# Reading an antibody interface, mutation by mutation

The starting design is an antibody Fv that sits across a helical patch and neighbouring loops of the proteic killer suppression protein from Pseudoxanthomonas winnipegensis.

Target: MHITFADAQVRDLCEKSRAAKRHLGDDAAAILHSRLSDLSVAEGIEELPFVISMSGPEKGTIALQDGWLIECTFSSGEPGKPVKGVKIDRIRLHE

Starting design: VH: QVQLVQSGAEVVKPGASVKVSCKASGYDTSPRLIHWVRQAPGQGLEWIGSIVRSYRKRNYAQKFQGRATLTVDTSISTAYMELSRLRSDDTAVYYCTRLIIIDYILEMVWGKGTTVTVSS VL: DIVMTQTPLSLSVTPGQPASISCKSSQSLLSDGEDAYLSWYLQKPGQSPQSLIYKISNRVSGVPDRFSGSGSGTDFTLKISRVEAEDVGVYYCGQRQGYTLTFGSGTKVEIK

Modelled complex:
């Protein structure tokens, strides 16, 4: 699926390894980029190799290490159709 | 609501092969991730393997490596499990199962099963 | 590679009484900060398995609230607060890691 970002800070964390490591730590940064690589290849949520929590038709949460998580919004599509894109909304600490 | 329709029961001879089909009916017919599981008479559930379309992966339990072949024909939304060099202990009910989204919930949906009997 | 050990292998329960089924994994199913894909299935006599619980504690739509799942790490439990005649069958725990599935041996639940 195609990946977009809510703002420039989110984009920098997702695209720049040094920025991600500085903000999240080494382990969470590595998992972030692994999750993004998996998202870029998948055409459906069911194909993802990691646990994802859905909070409505389009909203998802993906846990990272050290209490970090990704909040994301999947593009609108009919249930069971290919997911065209995902927007990374936020990368935040749990709670 | 969503059903997985499997091919009919088969009786085959030892040393032969069998090919079981699985097609989704309902609103989600795209076979992006399919698992295959079998159950011998009076026994528990045994995972055979899985096929993942977008990642181009086929995964097999070690016991079935080299005997099982998983394929998908996307033109007819049908998954297949082929098991070769059949033995009497391959007699079982063979299930396909899929992870689907129903009311925002990721749920495993199971086929009705295909009985395969290996008999001389 | 993960072994799921399920106990007891069978239960005979008076209607209206509780039932509890244990499932233990040979290694932790949780990593730091992640939920686990641990599920519970019911296979009624003559039927295919059907999902009851996903992600440890979440009931599948249409499953009565007398079913509850709990646990973490290596230890997981399915509870039926009041067993009914329609609850008869074999219960399986199952886990998913990536694209592999592993199942417990099953617990047969019967009515006394």

All structures and outcomes here are model predictions, plausible but untested by experiment. Numbering is sequential along each chain, not by an antibody scheme.

Heavy-chain Arg32 and Arg53 form salt bridges with target Glu46 and Glu43, respectively. Heavy-chain Ser54 and light-chain Tyr99 both hydrogen-bond to target Glu47, while CDR-H3 rests against target Ile45 and Pro57. Each variant is compared with the parent sequence, the best design so far.

## Heavy-chain S30H and R32N

Problem: What happens when CDR-H1 takes histidine and asparagine?

Solution: With S30H and R32N, computed binding goes down sharply, and the antibody cannot be placed reliably. Heavy-chain Ser30 only grazes the target, whereas Arg32 lies along the acidic patch and pairs with target Glu46. Losing that charge is the likelier cause, though neither mutation is tested alone.

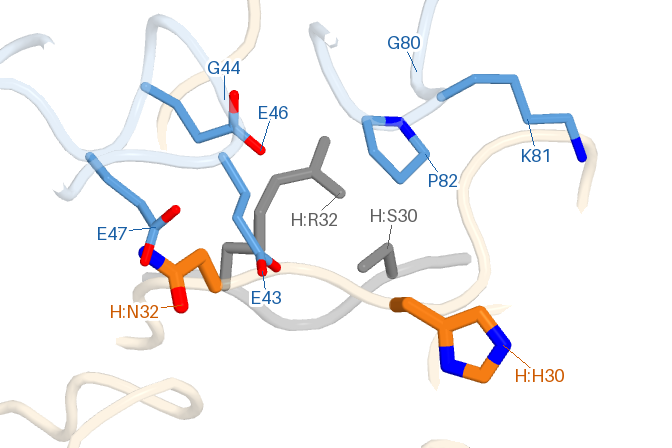
Heavy-chain R32N and S30H laid onto the parent pose near target Glu46 and Gly80, with old side chains gray, new ones orange and target residues blue. These views use one predicted model apiece and draw its polar contacts as dashes; the text goes by what most predictions agree on, which may be fewer bonds.

## Heavy-chain Y55F

Problem: How does removing a hydroxyl in CDR-H2 affect the complex?

Solution: Y55F is predicted to improve binding and is carried forward. The ring still packs against target Asp38, Val41, Ala42 and Glu47, but loses its hydrogen bond to the Asp38 backbone. Perhaps that bond does not repay the cost of stripping water from the hydroxyl.

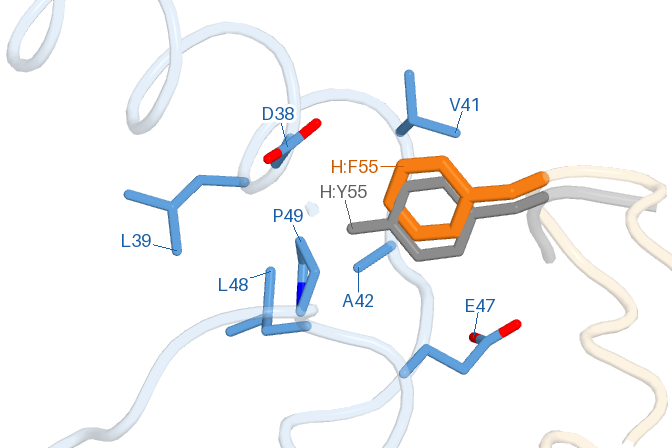
Heavy-chain Y55F beside target Asp38, Val41, Ala42 and Glu47.

## Light-chain Y99P

Problem: What does proline do in this CDR-L3 position?

Solution: Y99P is predicted to destabilize the complex greatly, leaving no dependable pose. Light-chain Tyr99 bonds to the backbone of target Glu47 and covers target Pro49. Proline has no hydrogen-bond donor and may also distort the loop.

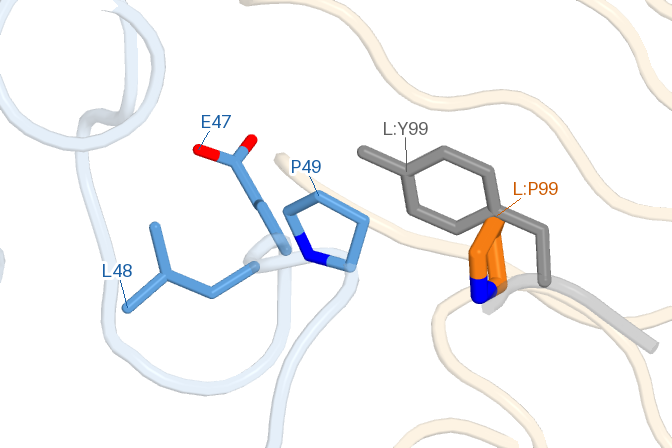
Light-chain Y99P beside target Glu47 and Pro49.

## Light-chain A36L and Y99L

Problem: How does leucine fare in both CDR-L1 and CDR-L3?

Solution: The A36L, Y99L variant is far inferior by the score. Light-chain position 36 only brushes target Val51 either way, while light-chain Leu99 loses the tyrosine's hold on target Glu47 and Pro49. Hydrophobicity alone seems insufficient there.

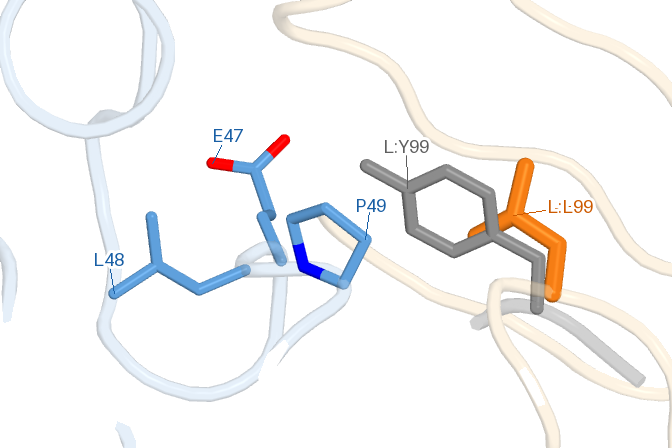
Light-chain Y99L near target Glu47 and Pro49.

## Heavy-chain I101Y and light-chain Y99W

Problem: What follows from larger side chains in both CDR3 loops?

Solution: The predicted effect of I101Y with Y99W is strongly positive, and both enter the parent sequence. Heavy-chain Tyr101 stays against target Ile45. Light-chain Trp99 keeps the bond to the target's Glu47 backbone and the packing on Pro49. Broad rings may cover these surfaces better, but this variant cannot divide the credit.

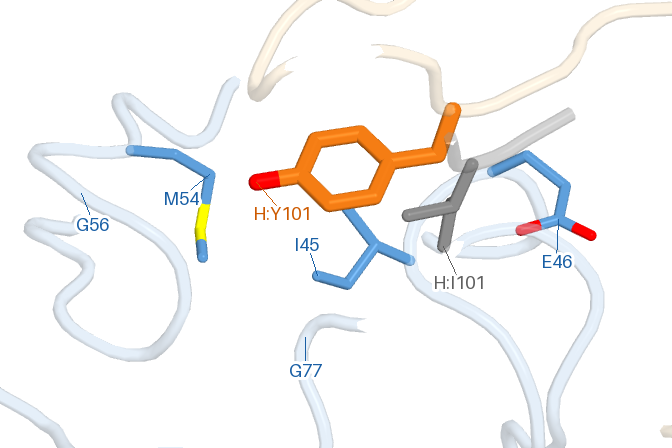
Heavy-chain I101Y near target Ile45 and Glu46.

## Light-chain W99I

Problem: What if a branched side chain replaces the indole?

Solution: W99I is predicted to impair binding severely, and the pose becomes uncertain. Isoleucine offers neither a donor for target Glu47 nor a flat face for target Pro49, which probably explains the loss.

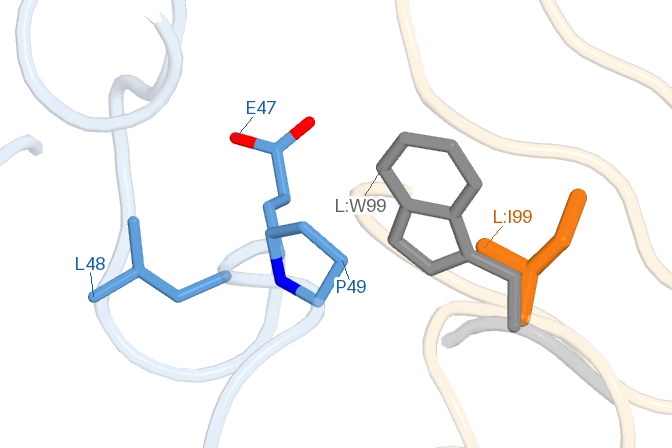
Light-chain W99I laid onto the parent pose by target Glu47 and Pro49.

## Heavy-chain R32G and L106R

Problem: What happens when arginine leaves CDR-H1 and appears in CDR-H3?

Solution: R32G with L106R sends computed binding far down, with no trustworthy placement. Glycine removes the salt bridge to target Glu46. The new arginine replaces a leucine touching that same glutamate, yet apparently cannot compensate.

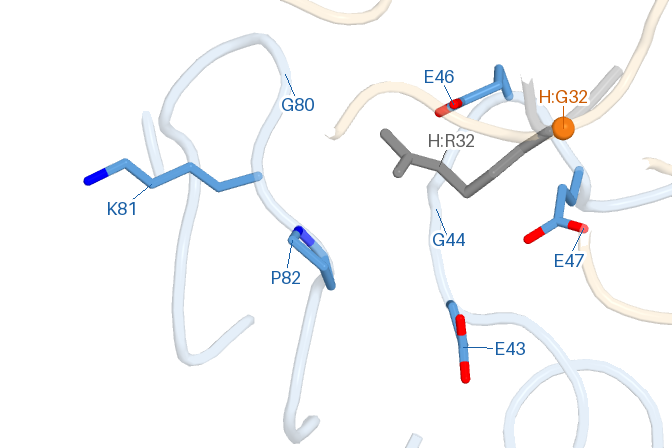
Heavy-chain R32G laid onto the parent pose by target Glu43, Glu46 and Glu47.

## Heavy-chain Y101A with light-chain D32S and W99Y

Problem: How does the interface respond to three smaller side chains?

Solution: Together, Y101A, D32S and W99Y are inferior by the score. Heavy-chain Ala101 gives up packing on target Ile45, and light-chain position 32 remains marginal near target Ala63. Light-chain Tyr99 still engages target Glu47 and Pro49. Reduced aromatic surface is a plausible cause.

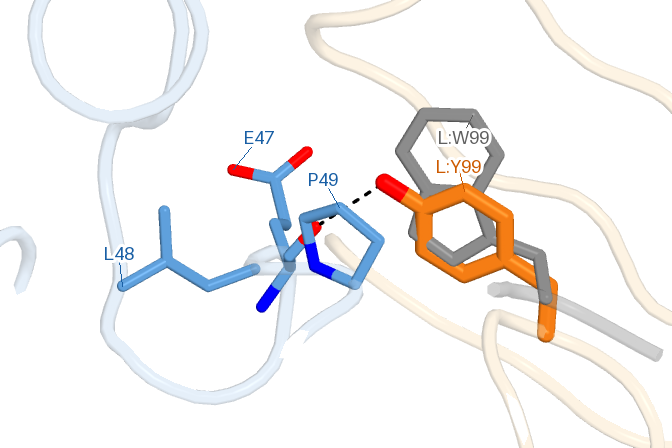
Light-chain W99Y beside target Glu47 and Pro49.

## Heavy-chain D28L and light-chain D35M

Problem: What comes of making an aspartate in each CDR1 hydrophobic?

Solution: The predicted effect of D28L with D35M is negative. Heavy-chain position 28 has no lasting contact either way, and light-chain position 35 stays on target Val51. The cause may be indirect: heavy-chain Leu33 leaves target Glu46, and light-chain Lys55 loses its bond to the backbone of target Ile52.

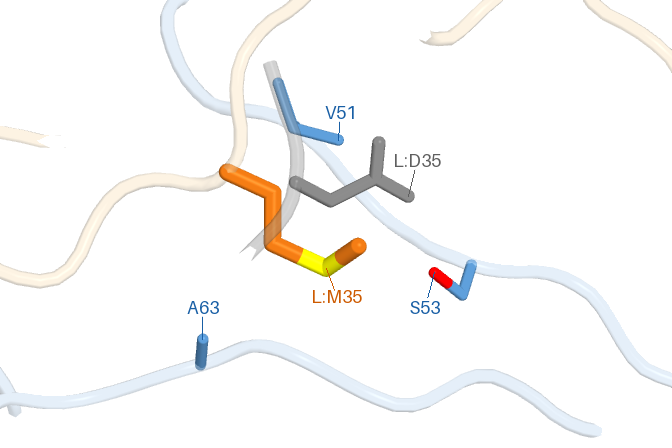
Light-chain D35M near target Val51 and Ser53.

## Heavy-chain Y27R

Problem: What does another positive charge in CDR-H1 do?

Solution: Y27R leaves computed binding about the same and is not kept. In the parent sequence the tyrosine has no stable contact, and arginine merely skims target Gly80, finding no acidic partner.

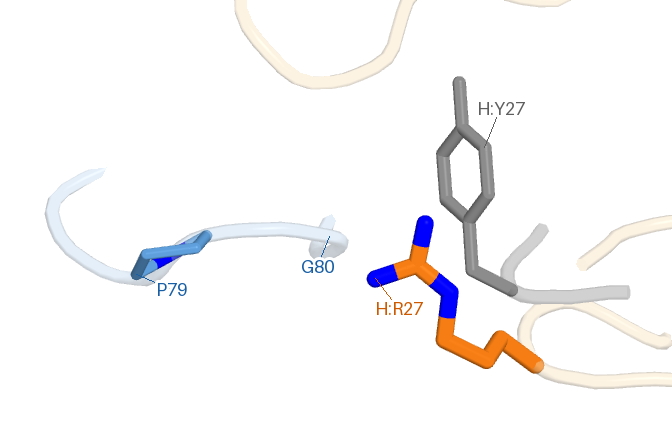
Heavy-chain Y27R near target Pro79 and Gly80.

## Heavy-chain Y27S, S54N and Y104K

Problem: What results from polar replacements in all three heavy-chain CDRs?

Solution: Y27S, S54N and Y104K are predicted to destabilize the complex severely, and no reliable pose emerges. Heavy-chain Ser54 bonds to target Glu47 through both backbone and side chain, a fit asparagine may disrupt. Lysine also removes the ring resting on target Pro57, so the blame remains unassigned.

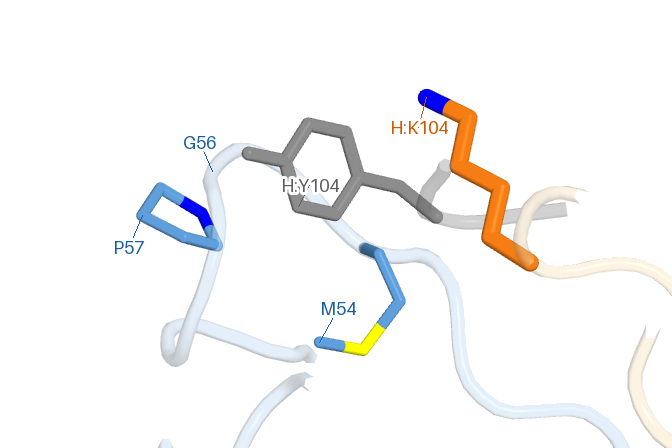
Heavy-chain Y104K near target Gly56 and Pro57.

## Heavy-chain L33K and S54R

Problem: How do two more basic residues fare beside the target's glutamates?

Solution: L33K with S54R is predicted to impair binding greatly. Heavy-chain Lys33 trades packing on target Glu46 for a bond to its backbone. Heavy-chain Arg54 gains a salt bridge to target Glu43 but loses the serine's bonds to target Glu47. That snug hydrogen bonding may matter more than added charge.

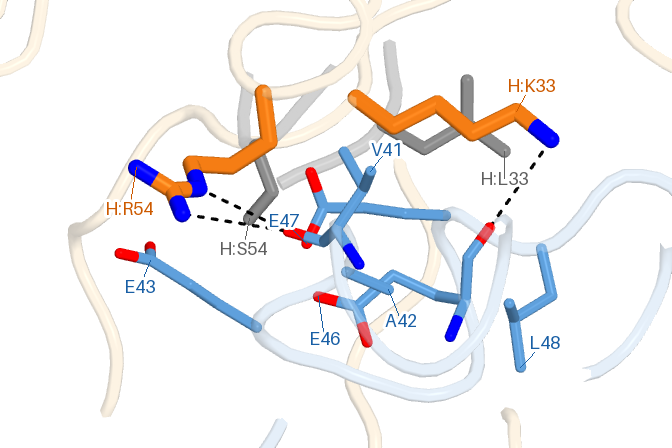
Heavy-chain S54R and L33K by target Glu43, Glu46 and Glu47.

## Heavy-chain Y27F and Y101A with light-chain S31A

Problem: What is the effect of trimming two tyrosines and a serine?

Solution: Y27F, Y101A and S31A roughly tie with the parent sequence by the score and are not kept. Heavy-chain Ala101 leaves target Ile45, but heavy-chain Tyr104 takes up that contact and heavy-chain Phe27 reaches target Pro79, possibly compensating. Light-chain position 31 remains unengaged. Heavy-chain Tyr101 thus seems dispensable in this setting.

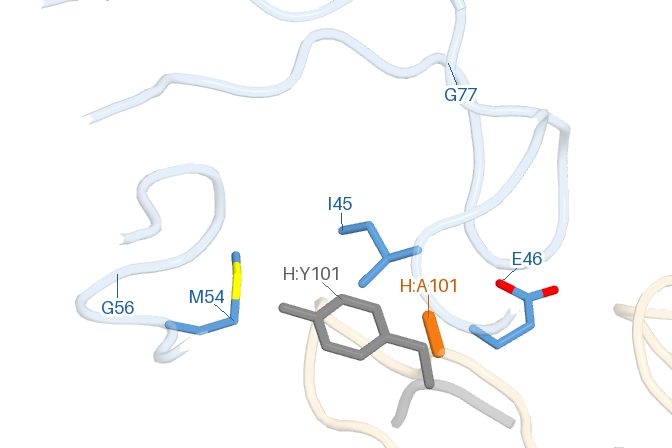
Heavy-chain Y101A near target Ile45 and Glu46.

## Heavy-chain R56K and L106F with light-chain E34V

Problem: What do a CDR-H3 ring and two peripheral mutations do together?

Solution: Computed binding goes up with R56K, L106F and E34V, and all are carried forward. Heavy-chain position 56 and light-chain position 34 have no regular target partner, while heavy-chain Phe106 exchanges packing on target Glu46 for a glancing touch on Ile45. Heavy-chain Tyr101 gains a bond to the backbone of target Pro57, which may help. The mutated residues' own contacts do not explain the gain.

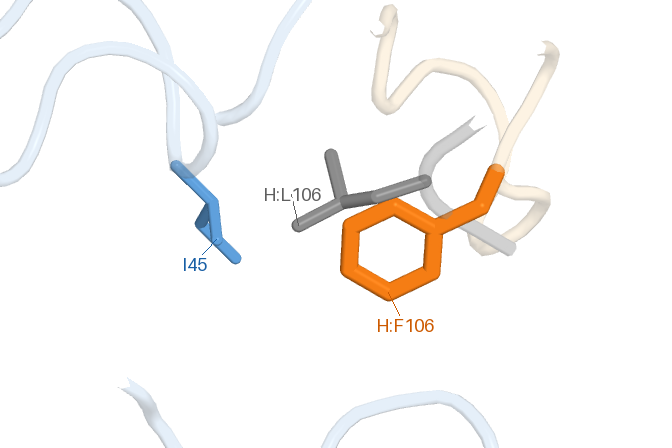
Heavy-chain L106F near target Ile45, with the old binder laid onto the new pose.

## Light-chain G98S

Problem: What happens when a CDR-L3 glycine acquires a side chain?

Solution: G98S is far inferior by the score. A faint contact with target Pro49 becomes a hydrogen bond between backbones, but the antibody shifts, and CDR-H3 loses contacts with target Pro57 and Gly80. Glycine may permit a loop shape that serine strains.

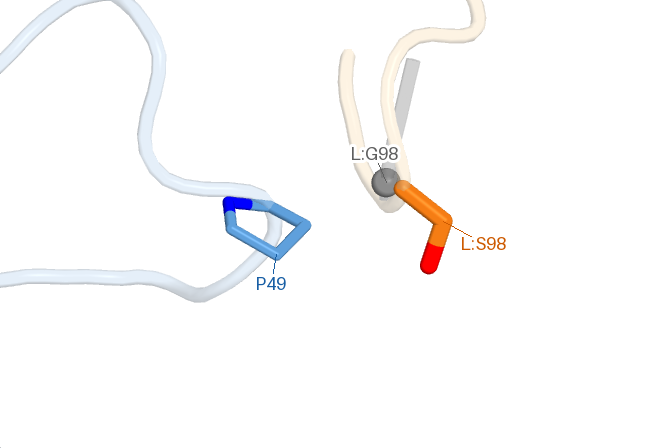
Light-chain G98S beside target Pro49.

## Heavy-chain R53E

Problem: What does reversing a charge in CDR-H2 do?

Solution: R53E is predicted to impair binding. The salt bridge to target Glu43 disappears, and neighbouring heavy-chain Ser54 loses its backbone hydrogen bond to target Glu47. Repulsion by the acidic patch probably contributes.

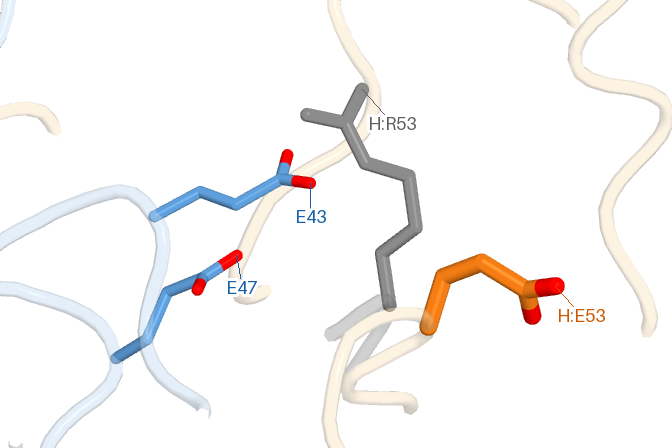
Heavy-chain R53E near target Glu43 and Glu47.

## Light-chain W99Q

Problem: How does an amide compare with the indole in CDR-L3?

Solution: The predicted effect of W99Q is strongly negative. Glutamine keeps the bond to target Glu47 and contact with Pro49, yet the pose moves and heavy-chain contacts with target Val41, Pro57 and Pro82 are lost. A donor apparently needs a rigid ring behind it here.

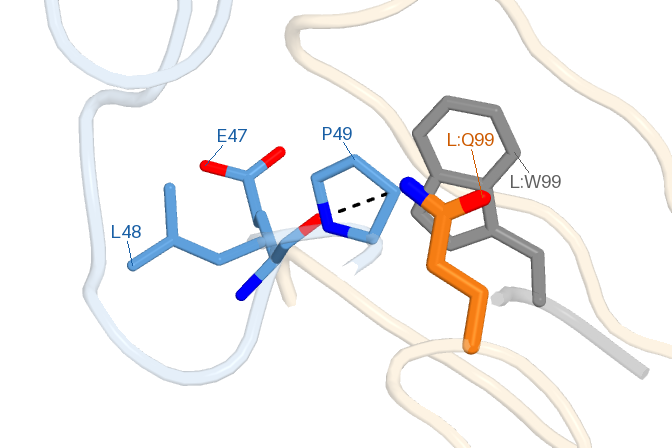
Light-chain W99Q beside target Glu47 and Pro49.

## The resulting design

The best design carries heavy-chain Y55F, R56K, I101Y and L106F with light-chain E34V and Y99W. It is far superior to the start by the score, and its interface is confidently modelled.

Final design: VH: QVQLVQSGAEVVKPGASVKVSCKASGYDTSPRLIHWVRQAPGQGLEWIGSIVRSFKKRNYAQKFQGRATLTVDTSISTAYMELSRLRSDDTAVYYCTRLIYIDYIFEMVWGKGTTVTVSS VL: DIVMTQTPLSLSVTPGQPASISCKSSQSLLSDGVDAYLSWYLQKPGQSPQSLIYKISNRVSGVPDRFSGSGSGTDFTLKISRVEAEDVGVYYCGQRQGWTLTFGSGTKVEIK

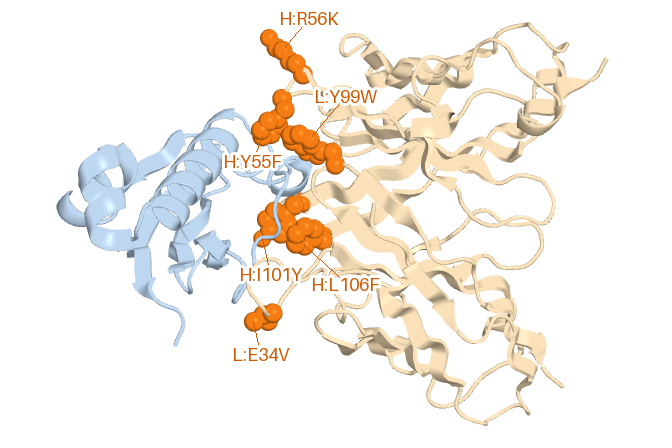
The whole final complex, with the target pale blue, the binder pale orange and side chains differing from the start as orange spheres.

## What this target wants

At the target's acidic patch, the predictions favor arginine at heavy-chain positions 32 and 53, paired with target Glu46 and Glu43, and a small hydrogen-bonding serine at heavy-chain 54 facing target Glu47. Beside it, heavy-chain Phe55 is preferred to tyrosine.

At light-chain 99 they favor an aromatic donor, tyrosine or probably better tryptophan, which bonds to the backbone of target Glu47 and covers Pro49, with light-chain Gly98 next door. CDR-H3 adds packing on target Ile45, Pro57 and the loop around Gly80, with some latitude at heavy-chain 101.

The predictions disfavor the nonaromatic residues tried at light-chain 99, serine at light-chain 98 and an acid at heavy-chain 53. Variants that remove heavy-chain Arg32 or enlarge heavy-chain Ser54 also fare poorly, though always alongside other mutations. A new salt bridge or hydrogen bond seems a poor trade when it displaces this network.